User: The target is an inhibitor I9 domain-containing protein from Rhizoctonia solani, possibly just one domain of it: MQPACVSITKAEDKPIADSYLVKLKEGADVEGHLDWIQGQSRKYTGTLYKCKVEYRYENIRGYAAYLSGPALDELTKRDDVQAIYENCEVEPETTE

The starting binder is a nanobody: QVQLVESGGSLVQPGGSLRLSCAASGRTSSVLTMGWFRQAPGKEREFVAAIIVVLGATNYADSAKGRFTLSRDNTKNTVYLQMNSLKPDDTAVYYCAASRSNSLSTDGYRYAYWGQGTQVTVSS

A model of the two together, with the target as the first chain:
């Protein structure tokens, strides 16, 4: 039995297009995961699909990345991913 | 629409420890990053530490690394700054700040919400 795909937690406000925060499970091989992502990036070179790590967070098992289409789909299927969140930036409340 | 309330500031001896708390209330969905800044008498306000609420990623000023630990309690919209091995140079008013983005910025002008501050004094 394969585990279910990791669901993506939606942003409450304006999500940044194709930008996600990814957290890996405790004990995950972070460097191996990031190597896998780089391999995925090369697979989609020349296409419209995004697969690019934007930031890596040194003291946790997490990163921010641009991911779309099949790259995102494959990420949701990995057994080392704990959670995926839509990245966002809440706009200022200038009128209130 | 977001209120930040700091607590825990006190007088401690050099080498001592102290734990600061910052509780967020109001429209907390606007709070994506929380952090701490400090201002010593006669000095500019400086960055201490910040945490991305949903991810738990942290950034620390060089002066804080290895001595201070920032953590959060998701169920209470509260962050904690554990300060160990305190030095007289750590004497300052400590301010909690919150940002509307998932960025660990060290620049105070990028933080939309601020607390009133809590005094920490390290003196023998």

Where does it sit?

Expert: It faces target strand residues including L21, K23, Y55 and Y85, and loop residues including Y57, N59, I60 and the stretch from N87 to E93. Numbering is sequential along each chain, rather than by an antibody scheme. All complexes here are modelled, so structures and outcomes alike are predictions, not measurements.

User: In the first trial, how does L to P at binder position 55 affect the bound state?

Expert: It is predicted to be destabilised. This CDR2 leucine rests against target Y57 and I60, whereas the proline variant cannot be placed reliably. Proline may cost hydrophobic reach or constrain the loop. The starting design remains the running best.

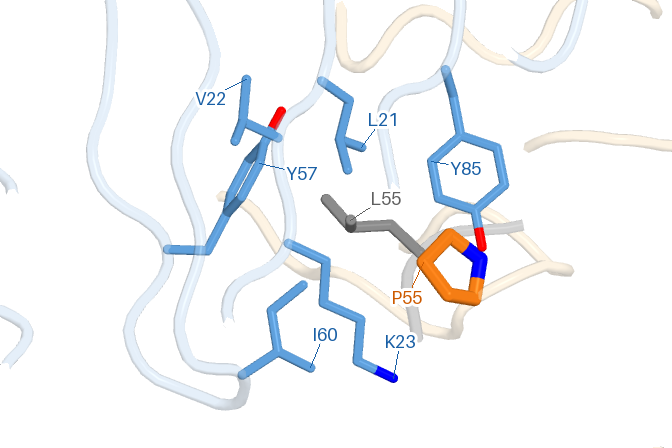
Close-up of L to P at position 55, with the old side chain gray, the new one orange, and target residues including Y57 and I60 blue. The close-ups each come from a single predicted structure, whose polar contacts are dashed; the description keeps to bonds found in a majority of the models.

User: Is V to L at position 53 bad news for binding?

Expert: No, good news: predicted binding rises greatly. Neither side chain at this CDR2 position touches the target consistently, but binder G56 gains a backbone hydrogen bond to target N59, and binder T58 settles against that same residue. Leucine may act indirectly by reshaping the loop. This becomes the running best.

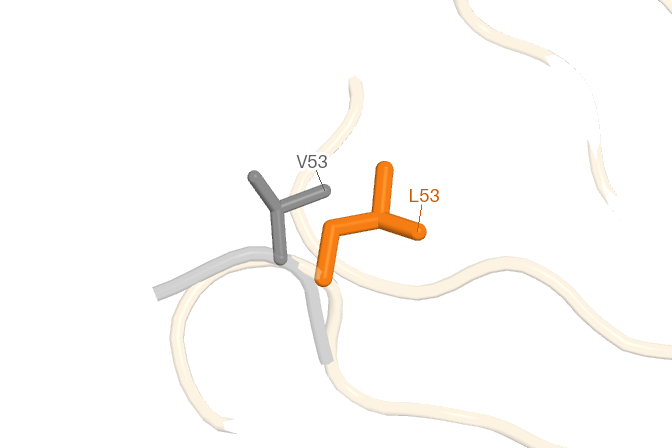
Close-up of V to L at position 53, with no target residue near enough to draw.

User: Can the variant with N to F at position 59 out-bind the running best?

Expert: No, it is predicted to fall far short. The binder's CDR2 asparagine only grazes target Y55, while phenylalanine lies against it. That added contact does not explain the loss, and the mutation is dropped.

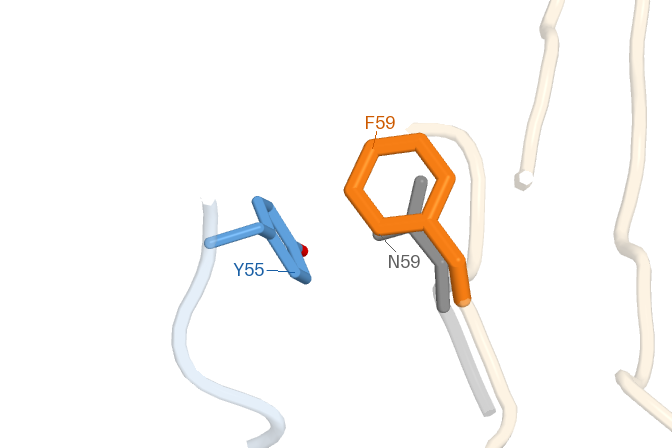
Close-up of N to F at position 59, with target Y55.

User: What's the verdict on L to I at position 104?

Expert: Unfavourable, with weaker predicted binding. This CDR3 leucine leans on target Y57, but isoleucine has no lasting contact, perhaps because it branches closer to the backbone. Binder Y113 gains contact with target E93, while binder R27 loses its salt bridge there. Leucine stays.

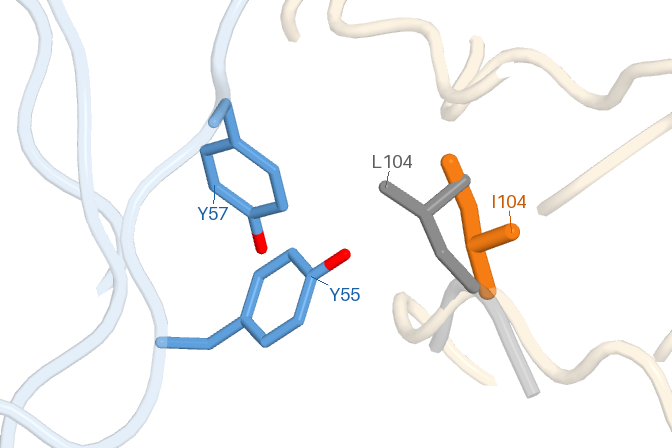
Close-up of L to I at position 104, with target Y55 and Y57.

User: What does A to S at position 57 do to the bound state?

Expert: It strongly destabilises it in the model. The CDR2 alanine nestles against target Y57 and I60, and with serine no dependable pose emerges. A hydroxyl may be poorly suited to this hydrophobic spot, so alanine is kept.

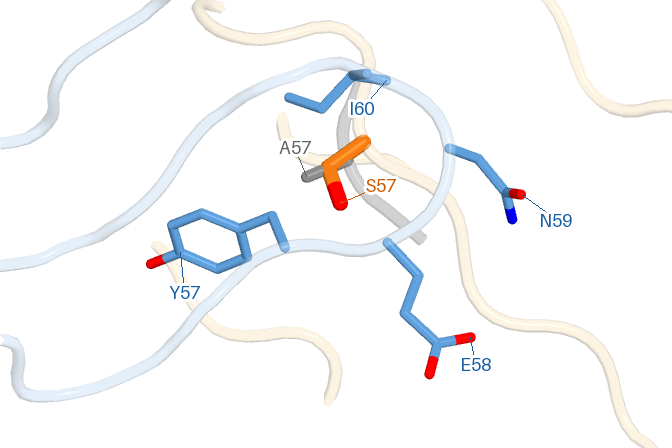
Close-up of A to S at position 57, with target Y57, E58, N59 and I60.

User: Does S to L at position 30 hurt binding?

Expert: Yes, predicted binding suffers. The CDR1 serine touches target V90, and leucine reaches P92 as well. However, binder R27 loses its packing and salt bridge with target E93, and binder T58 stops packing against target N59. Those losses may outweigh the gain. Serine stays.

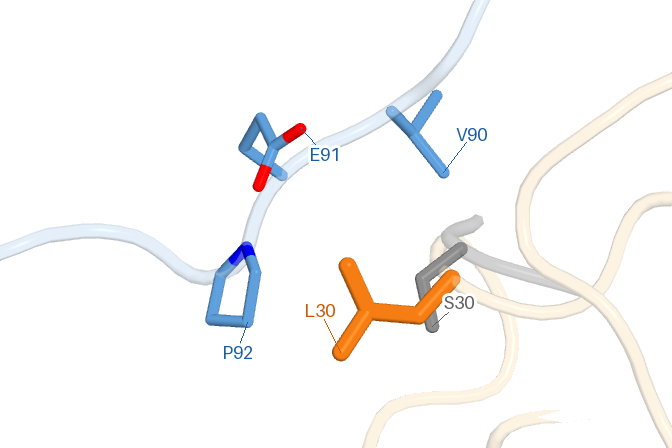
Close-up of S to L at position 30, with target V90, E91 and P92.

User: Can L to H at position 32 beat the running best?

Expert: No, its predicted binding is far weaker. The CDR1 leucine sits against target V90. Histidine instead touches target C88 and hydrogen bonds to D13, apparently a poor trade for the hydrophobic contact. The mutation is set aside.

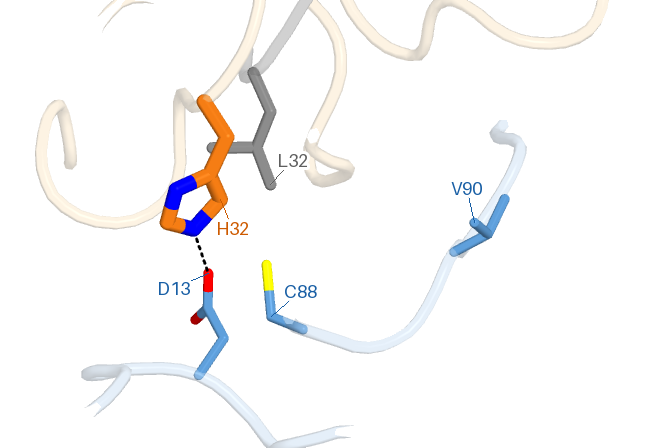
Close-up of L to H at position 32, with target D13, C88 and V90.

User: And the verdict on L to Y at position 32?

Expert: Very unfavourable, with much weaker predicted binding. Tyrosine leaves target V90, lies against D13 and C88, and hydrogen bonds to the backbone of E12 and D13. The binder shifts and gains other hydrogen bonds, but its R27 loses target E93, its R100 loses a backbone bond to target V90, and its R72 approaches the like-charged target K23. Leucine is retained.

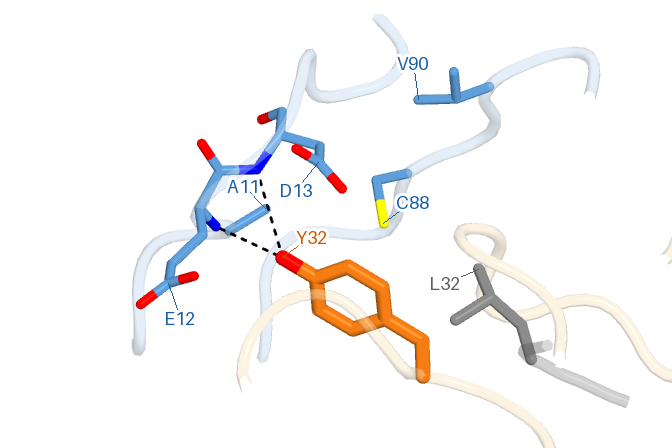
Close-up of L to Y at position 32, with target E12, D13, C88 and V90.

User: How would you characterise the impact of L to I at position 55?

Expert: The modelled bound state is stabilised. In the running best, this leucine touches target L21, Y57, I60 and Y85. Isoleucine swaps Y57 for K23 and keeps the rest, so its shape may fit this largely hydrophobic patch better. The new running best carries both L53 and I55.

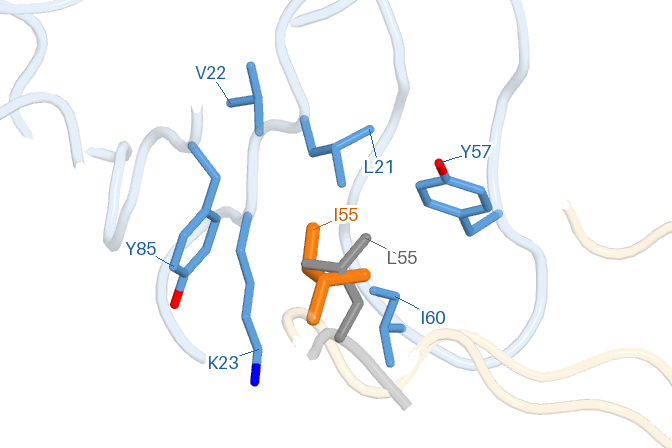
Close-up of L to I at position 55, with target L21, K23, Y57, I60 and Y85.

User: Is N to G at position 102 bad news?

Expert: Yes, predicted binding suffers badly. The CDR3 asparagine rests on target L21 and hydrogen bonds to N87, whereas glycine offers only a backbone bond to N87. The pose moves, and binder R27 and L32 lose target E93 and V90 respectively, despite new salt bridges to target D13 and E91. Asparagine may help hold the binder in place, and it stays.

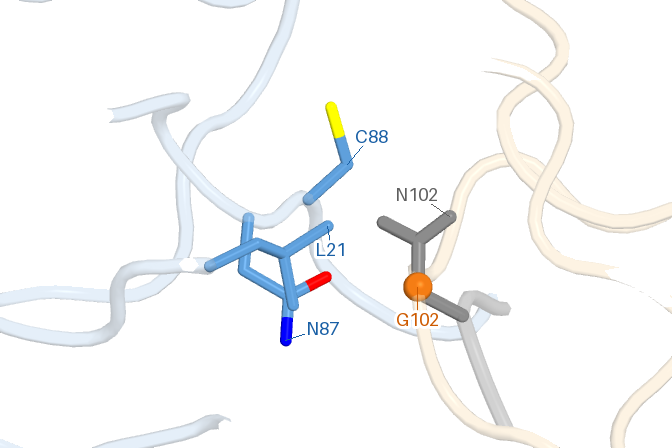
Close-up of N to G at position 102, with target L21, N87 and C88.

User: With I55 present, can L to I at position 104 out-bind the running best?

Expert: No, it falls short in the prediction. Contact with target Y57 disappears again, this time without changes elsewhere, which supports that contact as the reason to keep leucine.

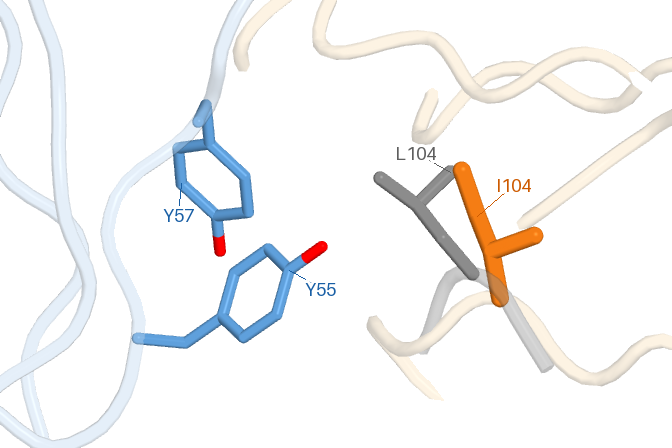
Close-up of L to I at position 104, with target Y55 and Y57.

User: What's the verdict on L to H at position 32 in this background?

Expert: Strongly unfavourable for predicted binding. Histidine exchanges leucine's packing on target C88 and V90 for a hydrogen bond to D13. Binder R27 also stops packing on target E93, and binder R100 loses a hydrogen bond to the target V90 backbone. The running best stands.

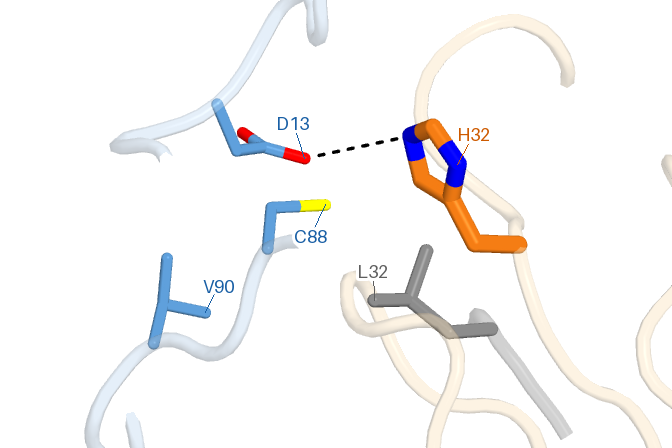
Close-up of L to H at position 32, with target D13, C88 and V90.

User: How does S to K at position 101 affect the bound state?

Expert: It is predicted to be essentially unaltered. Both residues at this CDR3 position touch target E89, and lysine adds a salt bridge. The cost of desolvating the charges and ordering a flexible side chain may cancel that attraction. Serine is kept.

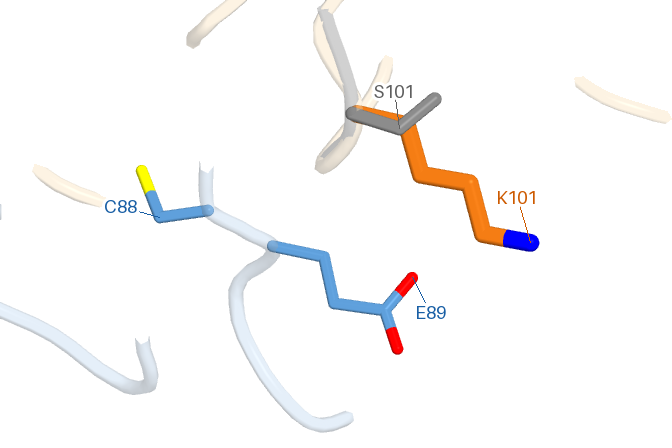
Close-up of S to K at position 101, with target C88 and E89.

User: Is L to M at position 32 bad for binding?

Expert: Yes, predicted binding drops sharply. Methionine keeps target C88 but loses V90, and the pose shifts. Binder S101 and N102 form new hydrogen bonds, but binder R27 loses target E93 and binder R100 loses its backbone pairing with target V90. Hydrophobicity alone seems insufficient, so leucine remains.

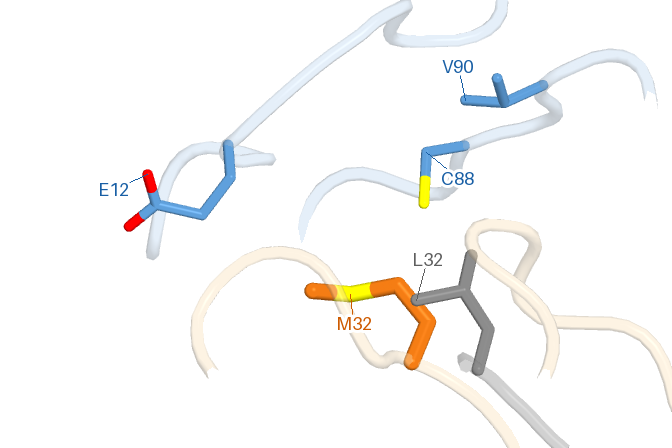
Close-up of L to M at position 32, with target E12, C88 and V90.

User: Can A to F at position 57 outdo the running best?

Expert: No, it is predicted to fall well short. Phenylalanine keeps target Y57 and I60 and adds K23 and G62, but binder I55 loses target I60 and binder T58 loses target N59. The ring probably crowds its neighbours out of position. Alanine stays.

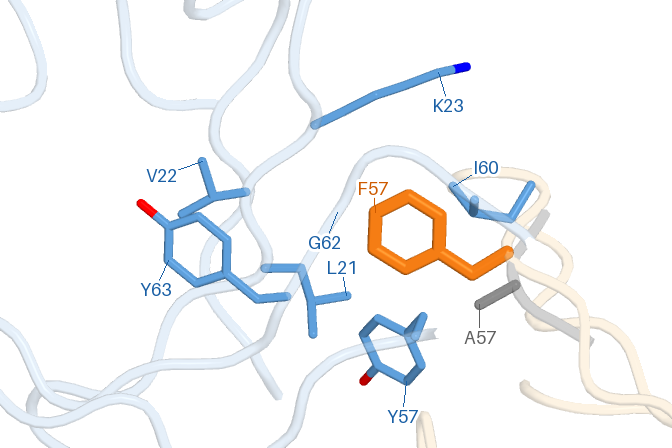
Close-up of A to F at position 57, with target K23, Y57, I60 and G62.

User: What's the verdict on I to V at position 52?

Expert: Very unfavourable, with far weaker predicted binding. This CDR2 isoleucine meets target Y57, while valine, one carbon smaller, seems too short to hold that contact. The mutation is discarded.

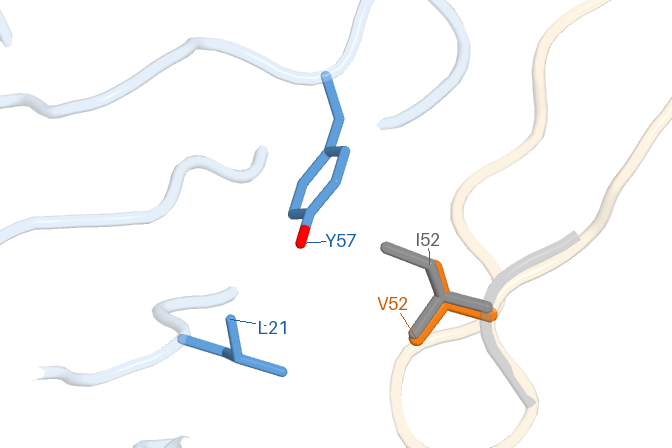
Close-up of I to V at position 52, with target L21 and Y57.

User: What is the impact of S to T at position 30 on the bound state?

Expert: It is destabilised in the model. Both residues touch target V90, so the contacts do not explain the difference. Since leucine also fares worse here, extra bulk may be unwelcome. Serine stays.

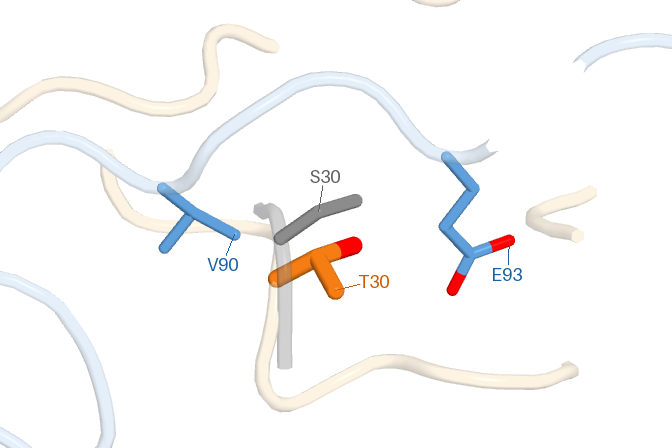
Close-up of S to T at position 30, with target V90 and E93.

User: Which design is best overall?

Expert: The one with V to L at position 53 and L to I at position 55. It is predicted to bind far better than the start, with moderate confidence in its interface.

Its sequence is: QVQLVESGGSLVQPGGSLRLSCAASGRTSSVLTMGWFRQAPGKEREFVAAIILVIGATNYADSAKGRFTLSRDNTKNTVYLQMNSLKPDDTAVYYCAASRSNSLSTDGYRYAYWGQGTQVTVSS

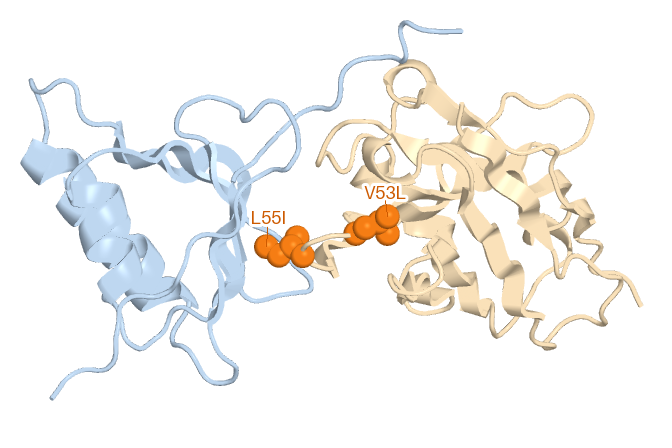
The whole final complex, with the target pale blue, the binder pale orange, and side chains that differ from the start as orange spheres.

User: What does this target want from a binder?

Expert: The predictions favor closely fitted aliphatic side chains. Target Y57 is met by binder I52, a small, nonpolar A57 and L104, while binder I55 covers target L21, K23, I60 and Y85. Binder L53 seems to help indirectly, with binder G56 and T58 hydrogen bonding to target N59.

Along target N87 to E93, they favor binder L32 against C88 and V90, a small serine at binder position 30, and binder N102 bonding to N87. Binder R100 pairs with the target V90 backbone and binder R27 forms a salt bridge with target E93, though neither is mutated directly.

They disfavor proline at binder position 55, serine or phenylalanine at 57, phenylalanine at 59, glycine at 102, and even conservative swaps at 32, 52 and 104. An added contact or salt bridge does not by itself improve predicted binding, especially when it displaces existing ones.